Minibinder design against Protein N-terminal glutamine amidohydrolase

The site on this Cyclobacterium xiamenense enzyme posed a mixed chemical problem. It consisted mostly of loops around a little strand, with nonpolar side chains lying among acidic and polar ones. A binder had to cover the greasy parts while finding partners for the polar groups it buried.

Target sequence: MGKETFKYVANYCEENIWQLCRHPVLAETDKRVVIVSNQAGNCSFWQQQSMPDSGPVCWDYHVVLLAFVSGEWCVYDFDSKLEFPVGLASYLECTFRPTQTTAANAPFFKVFPGDEFTRTLSSDRSHMKNAVGNWIFQPPAWDAIESDQFPGLHLNEIRDFSPKSPHRVLSLDELKAAFVQA

Starting minibinder, 71 residues: DELLDRVREFVREVAAERGIKNPEIFQQPYEAKPGQLPSFVFILRSGDREYMLVVIRLKNGSFIPFLERLN

Predicted complex (target, then binder):
């Protein structure tokens, strides 16, 4: 099933993944939402569609879905040149290049159960408004995602990779150990 | 503009540091997506060699380069 069969709005990666988590095709699938960033907000990704050549882009944060499909963990990344989905090991090998990264742009990961994310995420989209209150980028047609569950996942907290973050942060090696096993 | 001038100066510095002699420098059209850091894409040509150079402006204002030979 190709990317174009799923709800997508440019610039709202967490909302696109929230919609994907709820899609009927994945209803019975074990799912994890992964926030990818680092303390500096400078995370380099290769194989991204927005880069026409072989070079990287640098996200301040990016959101992808892991789903257990056909006996393995696979990644759904709307912005990747790779298959949708693609096996996790292949995704990590193609997307991150430790030999070409430094501490300033190395990837780190927060992993949330898919059901927790869809049930408890709140985003008021305030990060997409400029100082005057105008939209920097047009929001999706669907309503802003709000949850009355407590405790909940607030977008500004889950995308913060500073040491004060209450959420567990995994390194690339730790993510591999958790989901990519020989 | 002033940012682009600084980026072009950085490109020349990277070329010199990497031993790319007398490069012809061609900025490619590119616009980073929302949530991506500002990025600049160049093709460098020196003799029969061709390179792609991606320059990313980090949040602290410094630049990092990603240079790849294309041929």
């Amino acid at each position: 099933m190709g990317k174009e069969t799923f709800k997508y709005v440019a610039n709202y990666c967490e909302e696109n993944i929230w919609q994907l988590c709820r899609h009927p095709v994945l209803a019975e699938t074990d799912k994890r939402v992964v926030i990818v960033s680092n303390q500096a907000g400078n995370c380099s990704f290769w194989q991204q569609q927005s880069m026409p050549d072989s070079g990287p882009v640098c996200w301040d944060y990016h959101v992808v879905l892991l789903a257990f499909v056909s006996g393995e963990w696979c990644v759904y990344d709307f912005d990747s040149k790779l298959e949708f989905p693609v096996g996790l090991a292949s995704y990590l090998e193609c997307t991150f290049r430790p030999t070409q990264t430094t501490a300033a742009n190395a990837p780190f990961f927060k992993v949330f159960p898919g059901d927790e994310f869809t049930r408890t995420l709140s985003s008021d989209r305030s990060h997409m408004k400029n100082a005057v209150g105008n939209w920097i980028f047009q929001p999706p047609a669907w309503d802003a995602i709000e949850s009355d569950q407590f405790p909940g996942l607030h977008l500004n907290e889950i995308r913060d990779f500073s040491p004060k973050s209450p959420h567990r942060v995994l390194s690339l090696d730790e993510l591999k150990a958790a989901f990519v096993q020989a | 503009d002033e940012l682009l001038d600084r980026v072009r100066e950085f490109v020349r510095e990277v070329a010199a540091e990497r031993g790319i002699k007398n490069p012809e420098i061609f900025q490619q059209p590119y616009e980073a997506k929302p949530g991506q850091l500002p990025s600049f894409v160049f093709i460098l040509r020196s003799g029969d060699r061709e390179y792609m150079l991606v320059v990313i402006r980090l949040k602290n204002g410094s630049f990092i380069p990603f240079l790849e030979r294309l041929n």

At the start, the binder's loop from Tyr30 to Leu37 formed backbone hydrogen bonds with the target's Cys58 and Asp60, while its strands lay over the target's Met51 to Pro56. All structures and binding outcomes here were computer predictions, not measurements. Each round mutated the best design so far and was judged against it.

Round 1. V41P and I43K — predicted call: better. On the binder's second strand, Pro41 rested against the target's Met51 as valine had. Ile43 had lacked a steady contact, whereas Lys43 formed a salt bridge with the target's Asp53. That charge pairing was a plausible source of the gain, though the mutations were not tested separately. Both were carried forward.

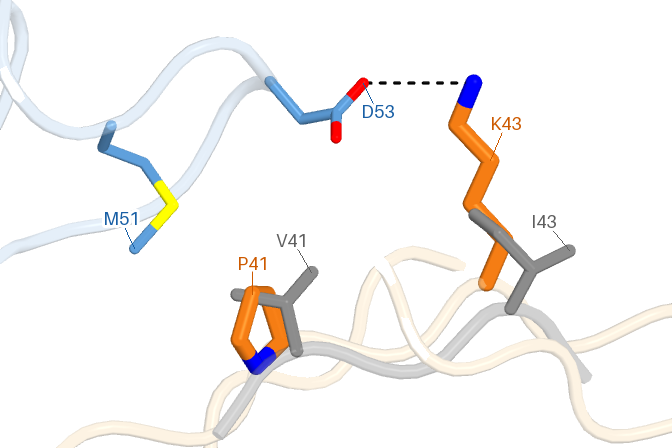
V41P and I43K beside target Met51 and Asp53, with old side chains gray, new ones orange and target residues blue. Each close-up shows one of several predicted models, with close polar atoms joined by dashes; the description keeps to bonds found in a majority of the models.

Round 2. Q28E, Y30W and L37G yielded a much looser binder in the prediction. Glu28 put a negative charge beside the target's Asp53, and the binder's Lys43 lost its salt bridge. Trp30 hydrogen-bonded to the target's Ser50 backbone but gave up tyrosine's contact with Val57. Gly37 kept the backbone bond to the target's Cys58 without leucine's packing. Repulsion and lost packing probably both contributed.

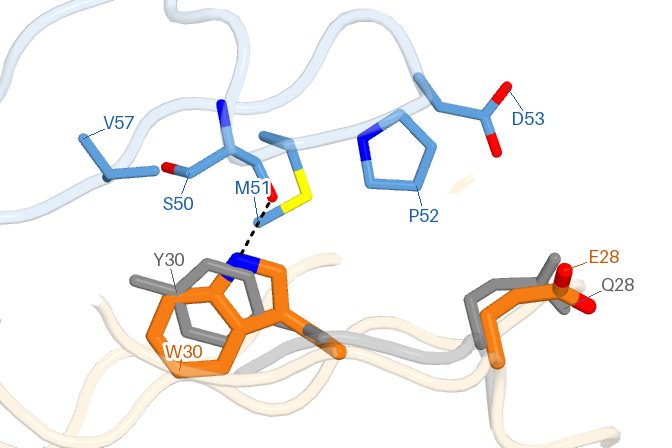
Y30W and Q28E with target Ser50, Met51, Pro52, Asp53 and Val57.

Round 3. In predicted binding, the V54L and L67K variant was severely impaired. The binder's Val54, on the third strand, had sat against the target's Met51, Gly55 and Pro56, while Leu67 only grazed the target's Gln100. No reliable bound arrangement emerged. Leucine may have crowded valine's niche, but the lysine could also have been responsible.

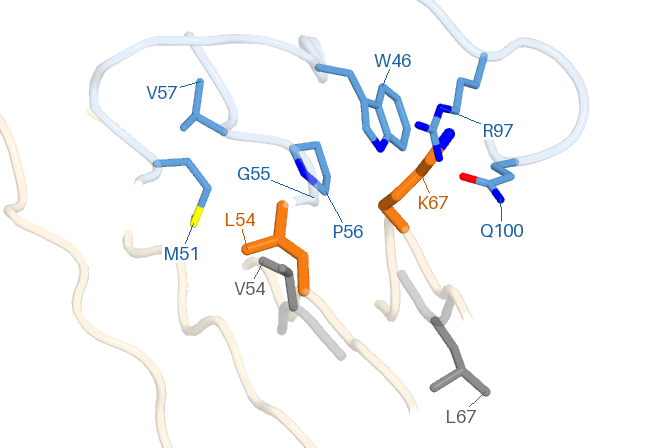
L67K and V54L overlaid on the earlier pose, near target Met51, Gly55, Pro56 and Gln100.

Round 4. This round looked at P41L, K59I and F66Q, and the predicted call was greatly reduced binding. The variant could not be placed with confidence. The binder's Pro41 had touched the target's Met51, and Lys59 its Gly41. Phe66, on the fourth strand, had lain against the target's Trp46 and Pro56, a nonpolar surface likely to suit glutamine poorly.

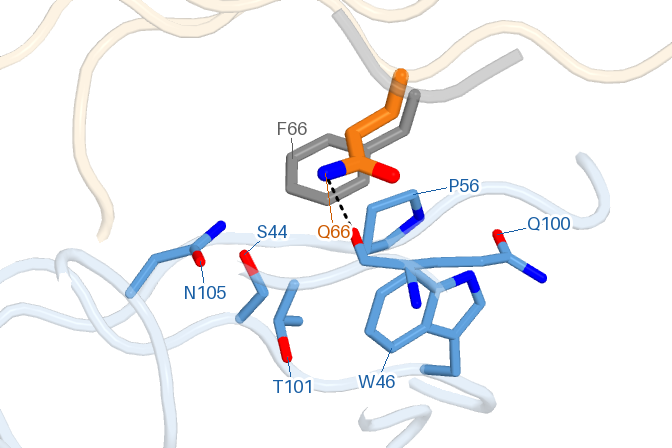
F66Q near target Ser44, Trp46, Pro56 and Gln100.

Round 5. Q28N, G35I and Q36L — predicted call: far worse. Asn28 hydrogen-bonded to the target's Asp53, which glutamine had simply touched. Ile35 reached the target's Asn11, Trp59 and Met128 but lost glycine's backbone bond to Asp60. Leu36 still covered the target's Val57 and Trp59 but could not replace glutamine's bond to Ser50. Extra nonpolar contact apparently did not repay the lost hydrogen bonds.

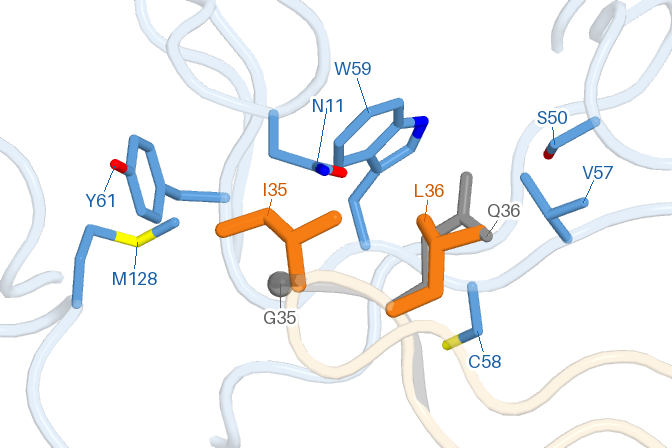
Q36L and G35I among target Asn11, Ser50, Val57, Trp59 and Met128.

Round 6. G35A and F66G, applied together, gave a far weaker predicted binder. No trustworthy complex was obtained. Glycine at 66 removed the ring that had covered the target's Trp46 and Pro56, and may have destabilized the binder's strand. Alanine at 35 added a methyl group where the binder's backbone met the target's Asp60. Either could have done the damage.

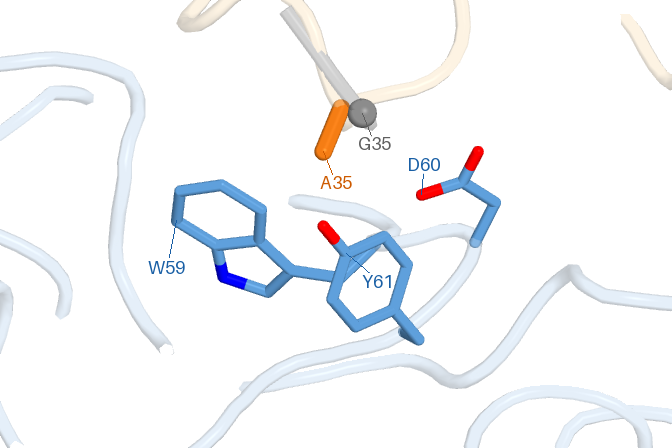
G35A beside target Trp59, Asp60 and Tyr61.

Round 7. Binding-wise, the L37R, S62E and E68D variant was predicted to be essentially unchanged. Arg37 retained leucine's backbone bond and packing with the target's Cys58, though not its contact with Asn42. Position 62 stayed off the interface, and the shorter Asp68 preserved glutamate's salt bridge to the target's Arg97. The main interactions survived, consistent with the tie, and the mutations were not kept.

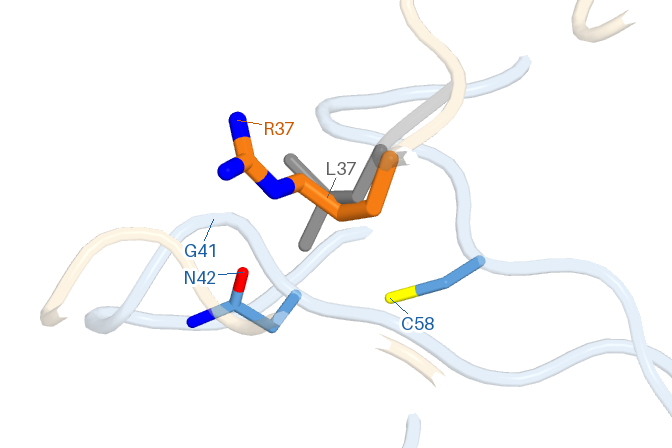
L37R with target Gly41, Asn42 and Cys58.

Round 8. Next came I64F, F66W and L67K, with binding predicted to fall sharply. The binder adopted a different pose. Trp66 left the target's Trp46 and Pro56 for a patch around Pro151 and Leu153. Positions 64 and 67, previously marginal, now met the target's Pro113 and Glu157, respectively. These contacts belonged to a poorer arrangement, perhaps adopted because the altered fourth strand no longer fitted the original site.

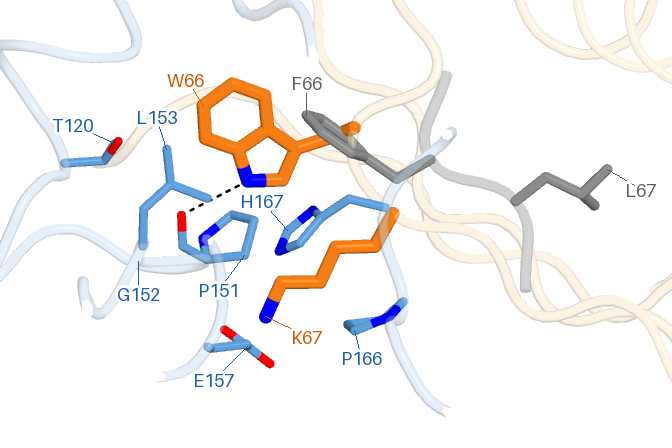
F66W and L67K near target Pro151, Leu153, Glu157 and His167, with the old binder overlaid on the new pose.

Round 9. Y30A, I56Y and F66Y — predicted call: much worse. The model found no convincing placement. Ala30 lacked the ring that had spanned the target's Ser50, Met51 and Val57. Tyr56 put a bulky group where isoleucine had met the target's Cys58, and Tyr66 added a hydroxyl near its Trp46 and Pro56. Lost packing and crowding were both possible causes.

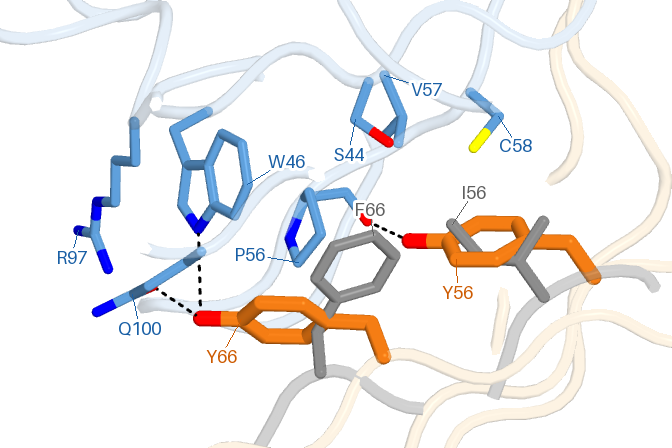
F66Y and I56Y with target Trp46, Pro56, Val57 and Cys58.

Round 10. K33E, P41V and M52Q produced a much looser modelled binder. Reversing the charge at 33 removed the salt bridge to the target's Asp79, a likely penalty. Val41 still touched the target's Met51, and Gln52 added hydrogen bonds to its Asp53, Ser54 and Gly55 where methionine had only packed on Asp53. Those bonds did not rescue the variant, in which the binder's Glu68 also lost its pairing with the target's Arg97.

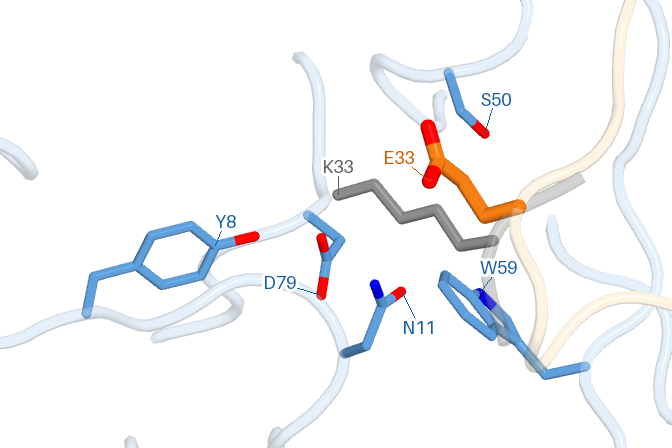
K33E with target Tyr8, Ser50, Trp59 and Asp79.

Round 11. Predicted binding of the L37R, M52F and S62E variant was improved. Arg37 held the target's Cys58 as in round 7, and Glu62 again made no steady contact. On the third strand, Phe52 extended methionine's contact with the target's Asp53 to Met51 and Gly55. The broad ring plausibly helped, although this variant also differed from round 7 in retaining Glu68. The gain came despite the loss of the binder's Lys43 salt bridge, and all three mutations were carried forward.

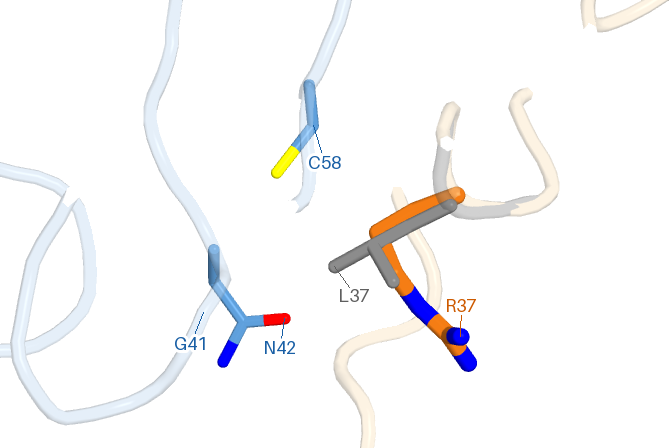
L37R beside target Gly41, Asn42 and Cys58.

Round 12. Y30L, P34I and R37K were examined together, and the prediction was a large drop in binding. No dependable pose remained to explain it. The binder's Tyr30 had covered the target's Ser50 and Met51, Pro34 its Asn11, Met128 and Phe137, and Arg37 its Cys58. Losing proline's rigidity or tyrosine's flat face may have unsettled this loop.

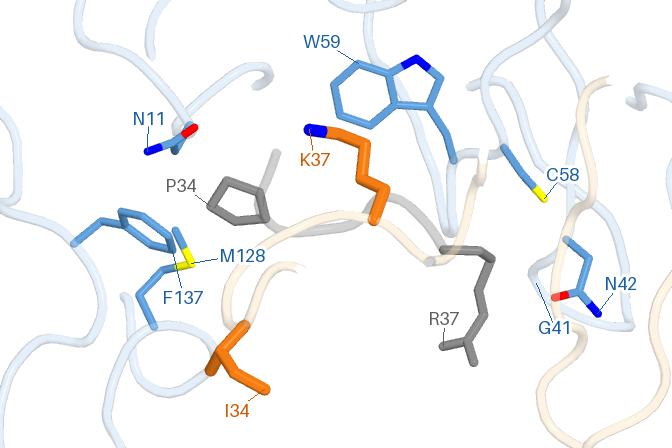
R37K and P34I overlaid on the earlier pose, near target Asn11, Cys58, Met128 and Phe137.

Round 13. G35K, R37N and V54M — predicted call: far worse. Lys35 kept the backbone bond to the target's Asp60 and added contacts including Trp59 and Tyr61. Asn37 held the target's Cys58 and hydrogen-bonded to Asn42. Met54, however, lost valine's contact with the target's Gly55, and the binder's Tyr30, Pro34 and Pro41 each lost some packing. The larger side chains at 35 and 54 may have pushed their neighbors out of place.

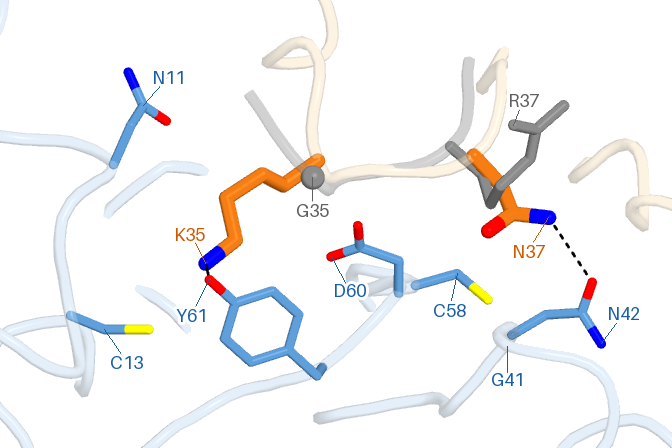
G35K and R37N with target Asn11, Asn42, Cys58, Asp60 and Tyr61.

Round 14. F52Y and L58F yielded a binder predicted to be about equivalent to the best design so far. Tyr52 covered the same target residues as phenylalanine, suggesting that either ring fitted. Phe58 reached beyond leucine's contact with the target's Asn42 to Cys58, Ala104 and Asn105. The wider coverage brought no evident benefit, and neither mutation was retained.

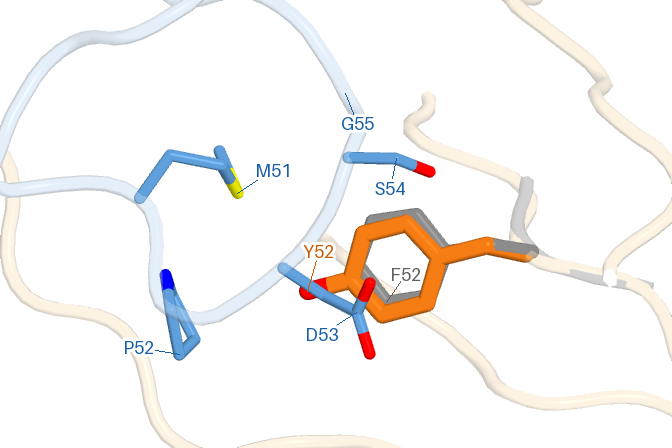
F52Y against target Met51 through Gly55.

Round 15. Binding-wise, the K59F, F66L and E68D variant was modelled as heavily impaired. The pose shifted, and Phe59 met the target's Asp60 in place of lysine's contacts with Gly41 and Asn42. Leu66 no longer held the target's Trp46 and Pro56, and Asp68 lost glutamate's links to Ser54 and Arg97. Since Asp68 had kept its salt bridge in round 7, that loss may have followed from the shift.

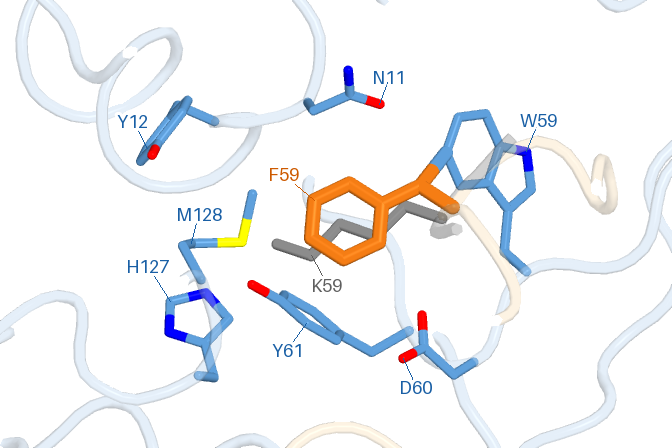
K59F near target Trp59, Asp60 and Tyr61, with the old binder overlaid on the new pose.

Round 16. This round looked at D1S, F26E and P38E, and the predicted call was enhanced binding. None of these positions touched the target steadily before or after, so their own contacts did not explain the result. The binder's Arg37 did gain hydrogen bonds to the target's Asn42 and Gly41 backbone, while Lys59 let go of Gly41. Replacing the adjacent proline may have freed the arginine to settle. All three mutations were carried forward.

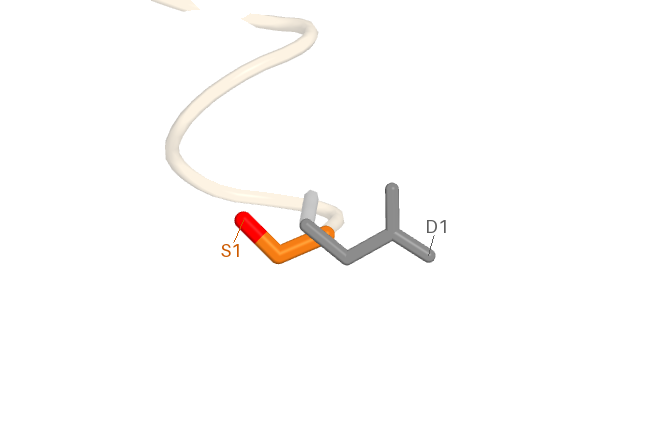
D1S, with no target residue close enough to be drawn.

Round 17. K33R, G35S and V54A — predicted call: worse. Arg33 preserved the salt bridge to the target's Asp79, and Ser35 kept the backbone bond to Asp60 while touching Trp59. Ala54 only brushed the target's Met51, Gly55 and Pro56, which valine had packed against. An underfilled niche was the most apparent explanation.

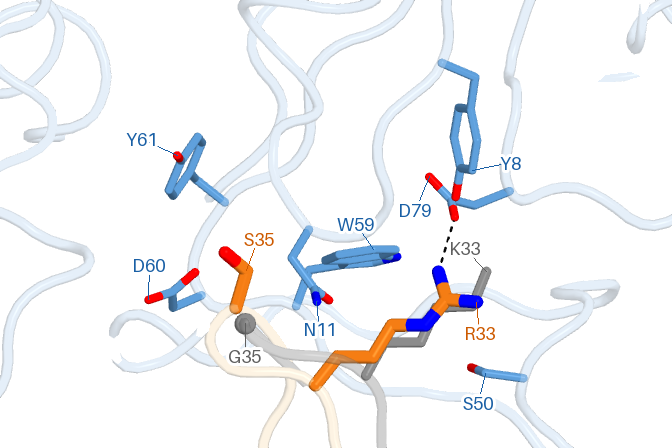
K33R and G35S with target Tyr8, Trp59, Asp60 and Asp79.

The overall best design came from round 16 and was predicted to bind far better than the start, with a confidently modelled interface. It carried D1S, F26E, L37R, P38E, V41P, I43K, M52F and S62E.

Final sequence: SELLDRVREFVREVAAERGIKNPEIEQQPYEAKPGQRESFPFKLRSGDREYFLVVIRLKNGEFIPFLERLN

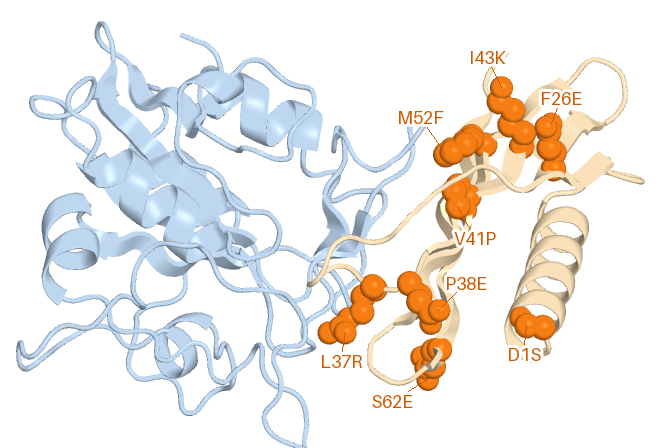
The final complex, with the target pale blue, the binder pale orange and side chains that differ from the start as orange spheres.

Because mutations always came in groups, preferences at single positions remained inferences. In the binder's loop, the predictions favored backbone bonds from Gly35 and Arg37 to the target's Asp60 and Cys58, with arginine also reaching Gly41 and Asn42. They favored a positive charge at 33 facing the target's Asp79, Gln36 bonding to its Ser50, and Tyr30 and Pro34 for packing.

On the strands, they favored a close nonpolar fit over the target's Trp46, Met51, Gly55, Pro56 and Cys58, supplied by Pro41, an aromatic ring at 52, Val54, Ile56 and Phe66. Glu68 added polar links to the target's Ser54 and Arg97.

The predictions argued against acidic side chains facing the target's Asp53 or Asp79, a side chain at 35, and resizing Val54. Every variant that replaced Tyr30 or Phe66 also fared much worse. Added bulk or new contacts were not favored when they came at the expense of these existing interactions.